# Side-chain swaps in a minibinder for a DUF1844 protein

The target is a DUF1844 domain-containing protein from Bacteroidota.

Target sequence: MKLPVFKNLAKNVSIEAMETALEVLEVYADSPAVKEPEQEVIGEMISNICGAMEMKQMMEEEGLDERTAANTFMQRVMGSIDK

Starting binder sequence: MSKQDLKDLARLEELLPQMQKAYAQAKADVKANGGLSEKEKAKALFNAAKILRQAVRIGVDSDEPKVQALAKEVLLTYFRMFKYLLNN

Predicted starting complex, target first:
């Protein structure tokens, strides 16, 4: 999980484009030619893209600016946010 | 609630337990072995990311708040698993 990557994707890339990228990455990673180090990178890319899509949705639906959306996302990931 | 919303909820009700099971299995493996190698962590997270992607796609395409909320629970469970494995 790389927060600067989340922010850049959420700011600059449509949710539809990110959905398409996820579909491609999943099919790519299912190839037997893709080895474990490559799978690790692709898994991280999938994670970052999914996080960015959630962050972009928060910005659009809740009216949050980029900084607030990123902070709220991280708080929700930590579970009991007030702990 | 539309027929599509009901199908989306049913799919997410399948995916959430799968993600919860992935997290529970990772915790059990850490306890049983005193930790996981970086390779084992990467494999667990890669497999869980496939579940995550399916849930996020459903949630993003839906206007139904119940569908969106359930998809967010799958996503949050994934990132809690990620944090757990990062720390163990």
């Amino acid at each position: 999980m790389k927060l600067p990557v989340f922010k850049n994707l959420a700011k600059n890339v449509s949710i539809e484009a990110m959905e398409t990228a996820l579909e491609v990455l999943e099919v790519y990673a299912d190839s037997p030619a893709v080895k474990e180090p490559e799978q690790e990178v692709i898994g991280e890319m999938i994670s970052n893209i999914c996080g960015a899509m959630e962050m972009k949705q928060m910005m659009e639906e809740e009216g949050l600016d980029e900084r607030t959306a990123a902070n709220t996302f991280m708080q929700r990931v930590m579970g009991s946010i007030d702990k | 609630m539309s027929k599509q919303d009901l199908k989306d909820l049913a799919r997410l009700e399948e995916l959430l337990p799968q993600m919860q099971k992935a997290y529970a299995q990772a915790k059990a493996d850490v306890k049983a072995n005193g930790g996981l190698s970086e390779k084992e962590k990467a494999k667990a997270l890669f497999n869980a990311a496939k579940i995550l992607r399916q849930a996020v796609r459903i949630g993003v395409d839906s206007d139904e708040p119940k569908v969106q909320a359930l998809a967010k629970e799958v996503l949050l469970t994934y990132f809690r698993m990620f944090k757990y494995l990062l720390n163990n």

All structures and binding outcomes described here are computed, and none has been measured.

## L52I, K72Q and R80Q

The first variant combines L52I, K72Q and R80Q, and scores below the starting design, which remains the baseline. In that design, binder L52 rests against target C50, binder K72 forms a salt bridge with target E54, and binder R80 grazes target R76 and V77. The variant cannot be placed reliably on the target, so its contacts offer no explanation.

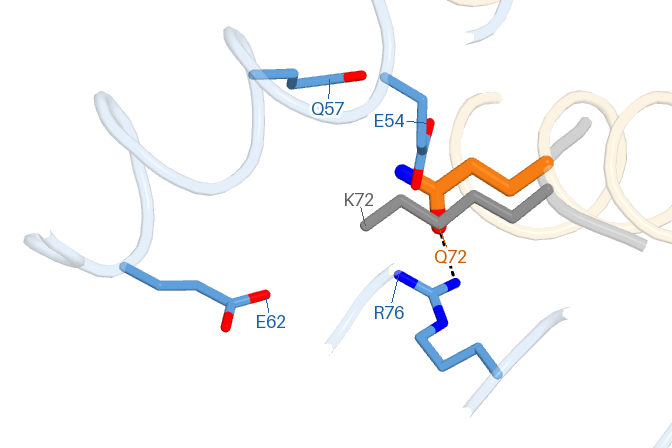
Binder swap K72Q near target E54 and R76, with the old side chain gray, the new one orange and target residues blue. These views use one predicted model apiece and draw its polar contacts as dashes; some don't hold up in repeat predictions, and the text doesn't count them.

## R53A

With R53A, predicted affinity is far higher. In binder helix 2, R53 lies against target L22, E23 and E26 and pairs with the charge of E26. Alanine keeps only a packing contact with E26, but binder R57, one turn along, takes over the L22 and E23 contacts and the salt bridge. Shortening one arginine probably lets a better-placed one serve this acidic patch. R53A enters the baseline.

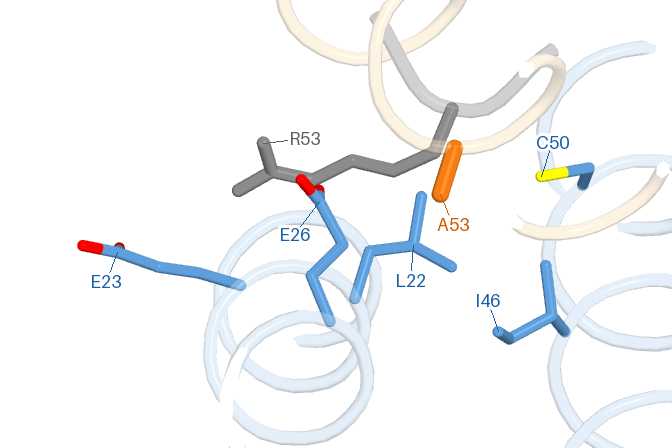
Binder swap R53A beside target L22, E23 and E26.

## L52V, Q54Y and R80A

Together, L52V, Q54Y and R80A are expected to hurt badly, and they are dropped. In the baseline, binder L52 meets target C50, binder Q54 brushes target E26, and binder R80 touches target V77 while hydrogen bonding to the backbone of target R76. Shorter side chains may give up useful contacts, but no dependable bound structure emerges, and no single swap can be blamed.

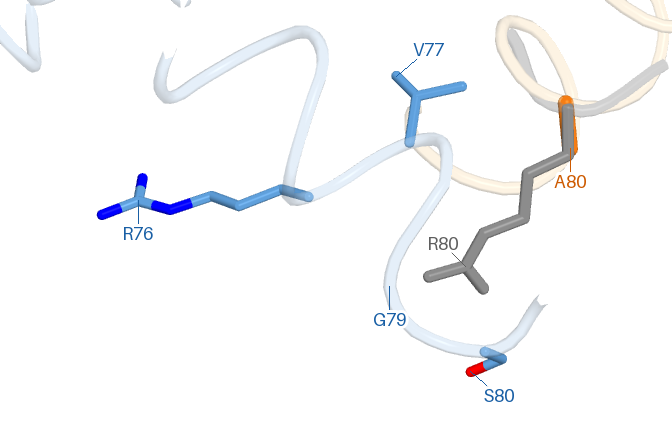
Binder swap R80A near target R76 and V77, with the variant laid onto the baseline pose.

## F82Y

The F82Y variant scores above the baseline and replaces it. Phenylalanine at this site in binder helix 3 lies against target M1. Tyrosine preserves that contact and adds hydrogen bonds to the M1 backbone and to target E44. The gain plausibly comes from offering a polar group to polar neighbours.

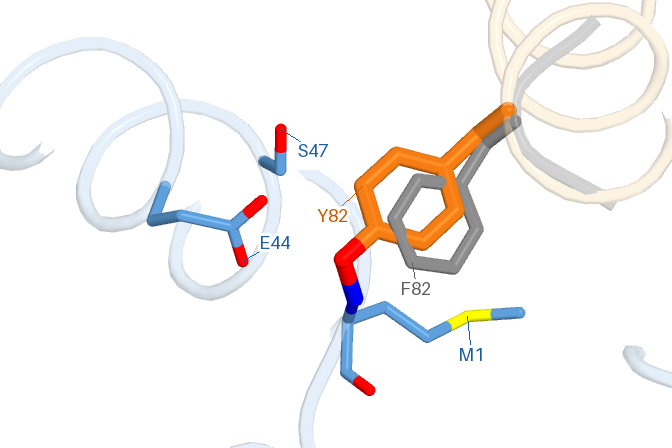
Binder swap F82Y with target M1, E44 and S47.

## Y23V, V56M and Y82N

Combining Y23V, V56M and Y82N leaves predicted affinity about the same, so the baseline stands. Binder position 23 loses a hydrogen bond to the backbone of target I81, binder M56 keeps target C50 but loses L22 and M53, and binder N82 only skims target M1 and S47. Binder A49 gains contact with target G43. The contacts do not explain why these losses cost so little.

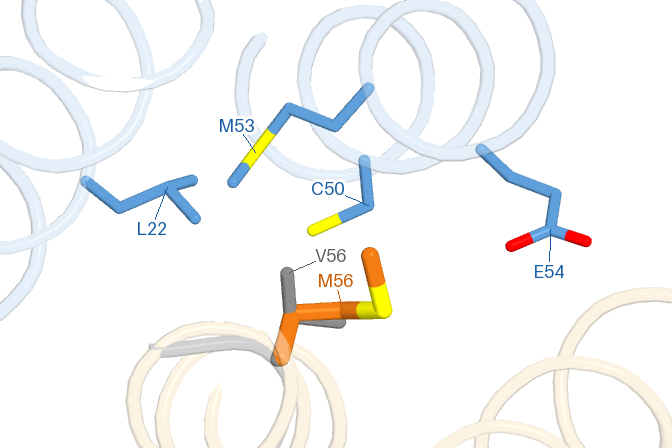
Binder swap V56M among target L22, C50 and M53.

## K72R

K72R scores level with the baseline and is not kept. Here the binder's lysine only just reaches target E54 and Q57. Arginine forms a salt bridge with E54 but also approaches target R76, so attraction and repulsion may cancel.

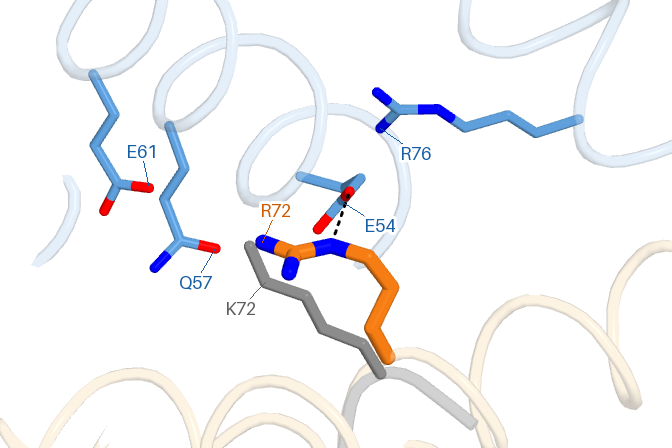
Binder swap K72R near target E54, Q57 and R76.

## Q54V

Q54V is expected neither to help nor to hurt, and the binder retains glutamine. Valine turns a glancing contact with target E26 into closer packing, but a small nonpolar group presumably gains little beside a glutamate.

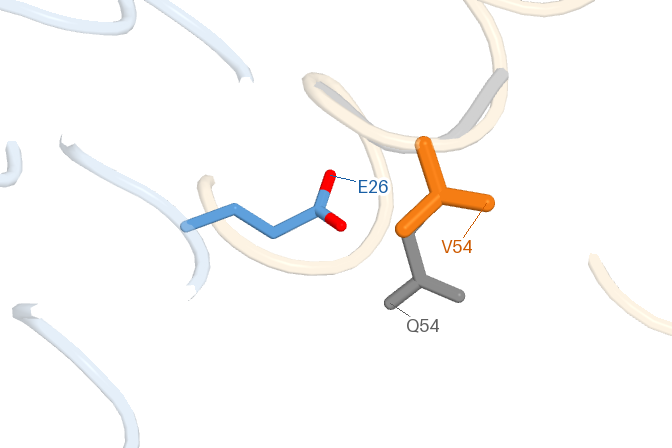
Binder swap Q54V next to target E26.

## R57E

Predicted affinity is far lower with R57E, and arginine stays. Binder R57 lies across target E19, L22 and E23 and forms a salt bridge with E26. The variant has no trustworthy placement, probably because it brings a negative charge into a cluster of glutamates. This fits the idea that R53A helps by letting R57 engage.

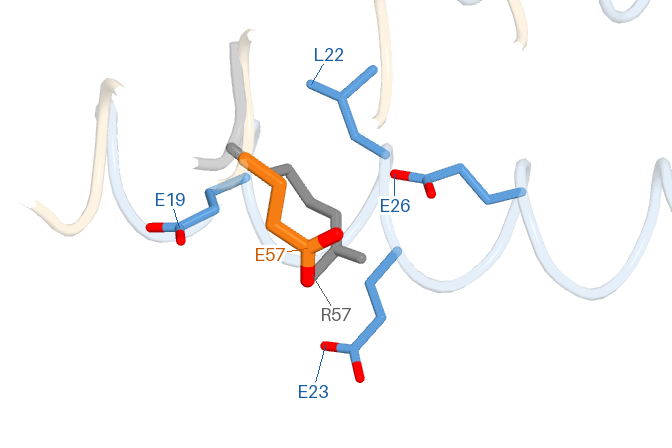
Binder swap R57E facing target E19, E23 and E26, with the variant superimposed on the baseline pose.

## Y82R

The Y82R variant scores about the same as the baseline, which keeps tyrosine. Arginine still touches target M1 and trades the tyrosine's hydrogen bonds for a salt bridge with target E44, while binder A49 gains target G43. The aromatic ring appears dispensable here.

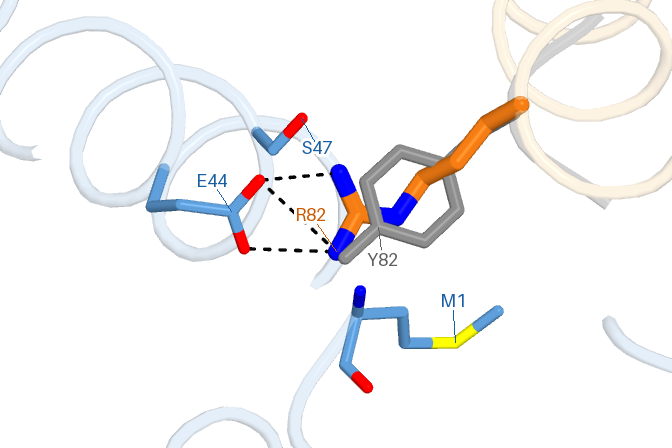
Binder swap Y82R beside target M1 and E44.

## K72Q

On its own, K72Q leaves predicted affinity essentially unchanged and is not adopted. Glutamine hydrogen bonds to target E54, which lysine only grazes. This points toward L52I or R80Q as the source of the first variant's loss, although the baseline has changed since then.

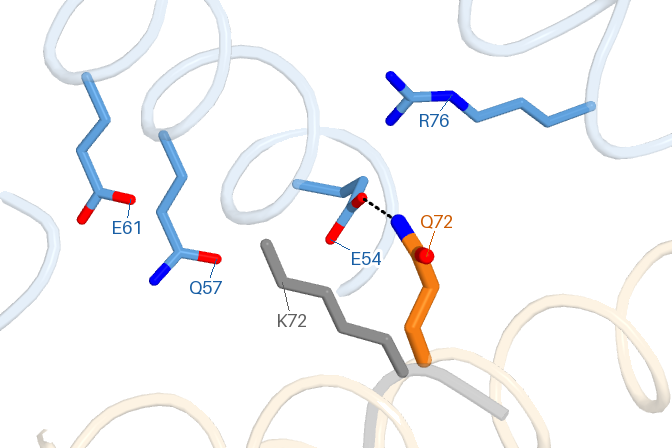
Binder swap K72Q near target E54 and Q57.

## F46D

F46D scores far below the baseline and is discarded. From binder helix 2, the phenylalanine ring covers target A29, Q39 and I42. With aspartate, no reliable complex is predicted. A short, charged side chain probably cannot replace this packing, and burying it would carry the cost of stripping away its water.

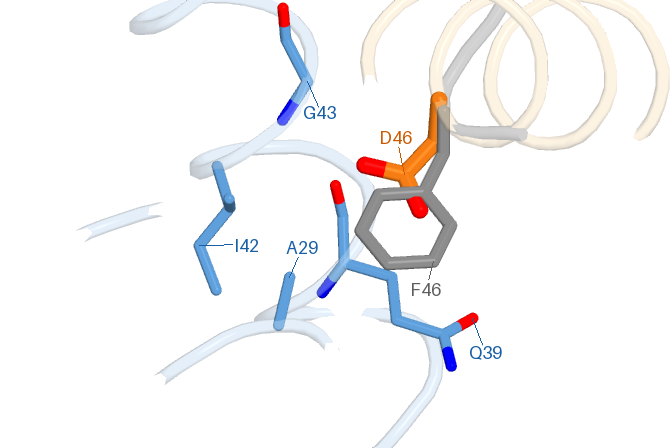
Binder swap F46D by target A29, Q39 and I42, with the variant overlaid on the baseline pose.

## L75R

L75R is expected to hurt greatly, so leucine remains. Both side chains reach from binder helix 3 to target E54, and arginine even adds a salt bridge. Nearby, however, binder F79 loses target F6 and G51, and binder R80 loses its hydrogen bond to the backbone of target R76. Binder F79 and Y82 pick up target M78. The long, charged side chain seems to disturb how the helix sits, at a cost the salt bridge cannot repay.

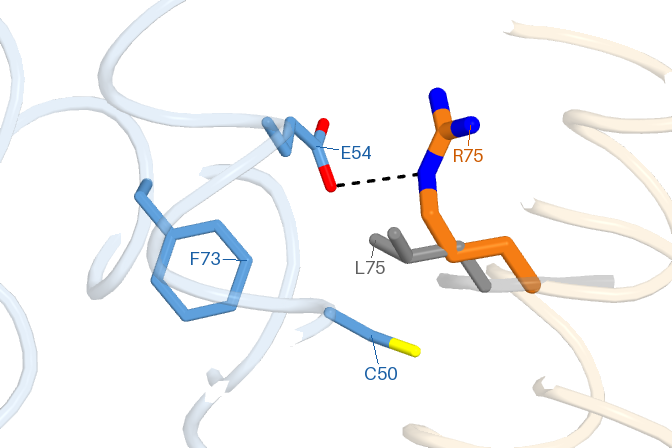
Binder swap L75R among target C50, E54 and F73.

## F46L, V60Y and Y84I

The variant carrying F46L, V60Y and Y84I has lower predicted affinity and is set aside. Binder Y60 retains target I15 and M53 and adds hydrogen bonds to M53, E54 and Q57. Against that, binder L46 no longer reaches target A29, and binder I84 loses a faint contact with target D82. Binder L75 and F79 also lose target E54 and F6, respectively. Lost packing may outweigh the new hydrogen bonds, though the swaps cannot be judged separately.

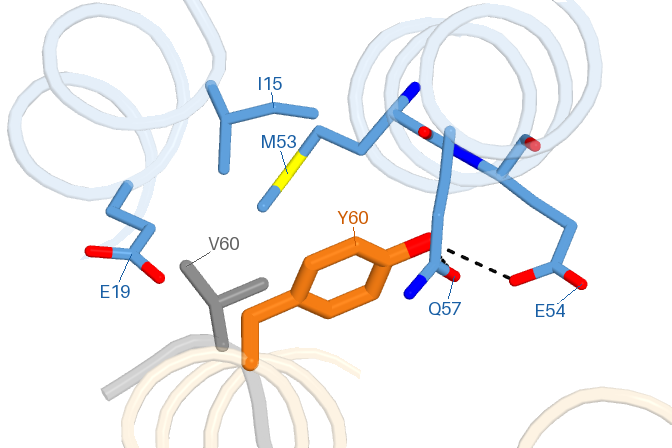
Binder swap V60Y with target I15, M53, E54 and Q57.

## D61K, Y82K and K83V

Made together, D61K, Y82K and K83V score above the baseline, and all are carried forward. Binder D61 sits near the like charge of target E19, whereas K61 forms a salt bridge with it, as binder R57 now does too. Binder K82 touches target M1 and pairs with target E44. At binder position 83, valine keeps target M78 and exchanges V77 for I81. Turning repulsion into attraction is a plausible contributor, but the gain belongs to the set.

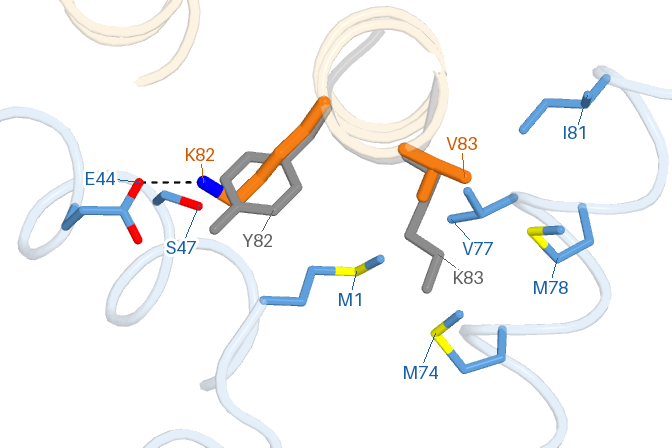
Binder swaps Y82K and K83V near target M1, E44, M78 and I81.

## K72R

On this baseline, K72R makes no appreciable difference to predicted affinity, and lysine is retained. Binder K72 already forms a salt bridge with target E54. Arginine reproduces it while coming close to the positive charge of target R76.

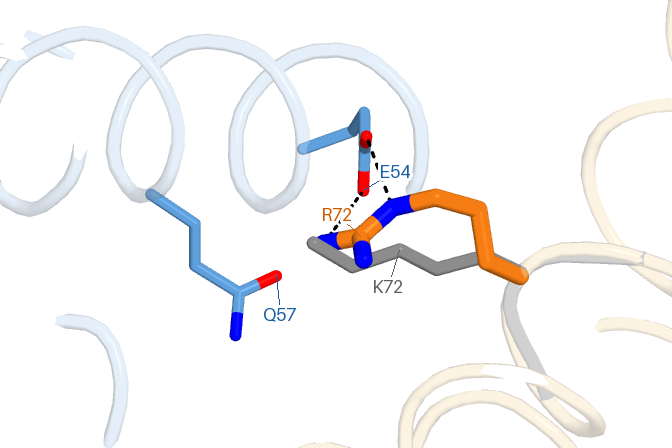
Binder swap K72R beside target E54 and Q57.

## Y23F, K50R and V83I

Y23F, K50R and V83I together score on a par with the baseline and are not kept. Binder position 23 has no steady target contact either way. Binder R50 preserves the salt bridge to target D30 but loses A29, while binder I83 keeps target M78 and trades I81 for M1 and V77. These conservative swaps seem to rearrange contacts without improving the fit.

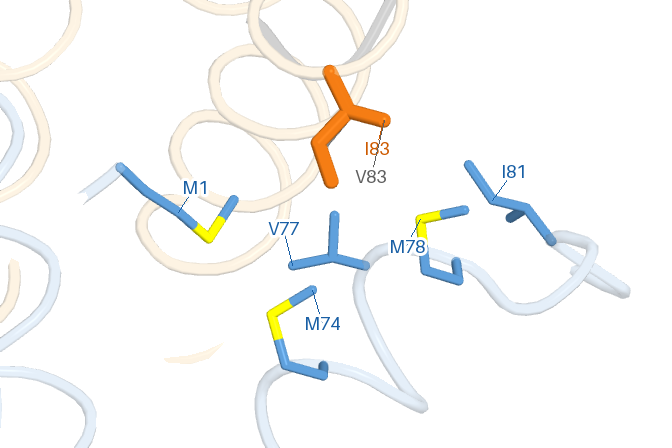
Binder swap V83I among target M1, V77, M78 and I81.

## K50A

Predicted affinity holds steady with K50A, and the baseline is unchanged. Alanine gives up contact with target A29 and the salt bridge to target D30, and binder V56 loses target L22. That salt bridge apparently contributes little, as often happens when water competes for the charges.

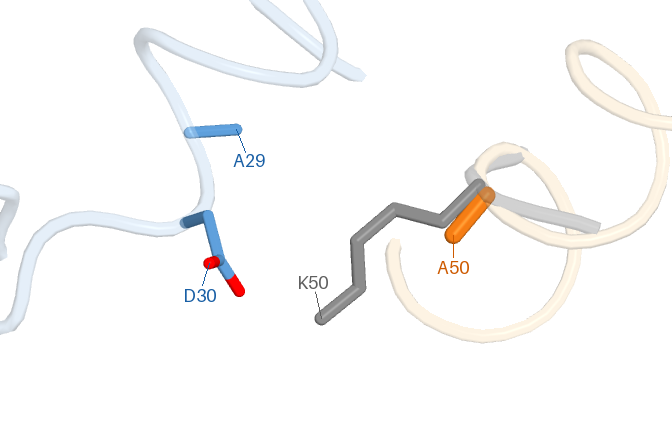
Binder swap K50A near target A29 and D30.

## L86E

L86E scores much like the baseline and is not adopted. Near the end of binder helix 3, leucine brushes target M1, whereas glutamate hydrogen bonds to its backbone. The new bond may simply replace one made with water.

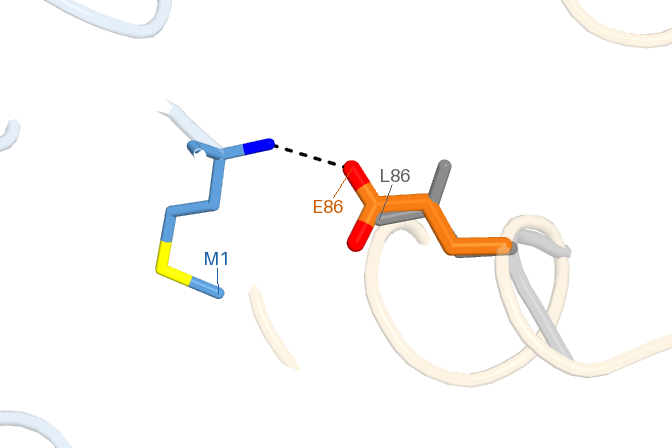
Binder swap L86E next to target M1.

## K43I

K43I is expected to have little effect, so lysine stays. In binder helix 2, the swap exchanges a hydrogen bond to target Q39 for packing against target E36, apparently an even trade.

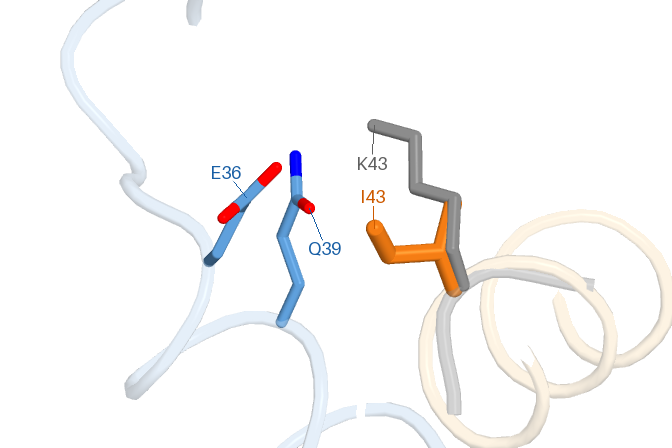
Binder swap K43I with target E36 and Q39.

## The resulting design

The best design carries R53A, D61K, F82K and K83V relative to the start. It scores far above the starting design, and its interface is predicted with confidence.

Final binder sequence: MSKQDLKDLARLEELLPQMQKAYAQAKADVKANGGLSEKEKAKALFNAAKILAQAVRIGVKSDEPKVQALAKEVLLTYFRMKVYLLNN

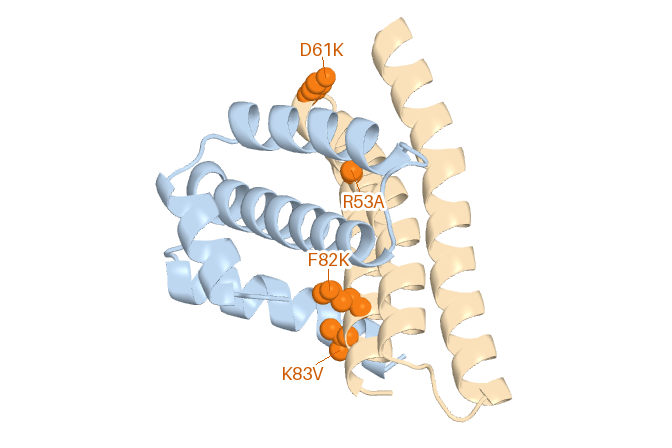
The final complex, with the target pale blue, the binder pale orange and side chains that differ from the start as orange spheres.

## What this target wants from a binder

The predictions favor a nonpolar core contributed by binder helices 2 and 3. Binder F46 covers target A29, Q39 and I42, and binder L75 meets target E54 and F73. Binder L52, V56 and V60 pack around target C50 and M53, though they are varied only in combinations. Binder F79 packs broadly and Y78 hydrogen bonds to target S47, but neither is varied, so their importance is inferred from structure alone.

Around this core, the predictions favor positive charge facing the target's E19, E23 and E26: arginine at binder position 57, a small residue at 53 and, less certainly, lysine at 61. Binder position 82 does well with tyrosine, arginine or lysine, each able to touch target M1 and engage E44, and valine or isoleucine fits at binder position 83. Binder positions 43, 50, 54, 72 and 86 tolerate the single swaps tried, without gain.

The changes to avoid are a negative charge at binder position 57 and charged replacements for F46 or L75. An added salt bridge or hydrogen bond is not enough to raise predicted affinity, especially when the packing around it suffers.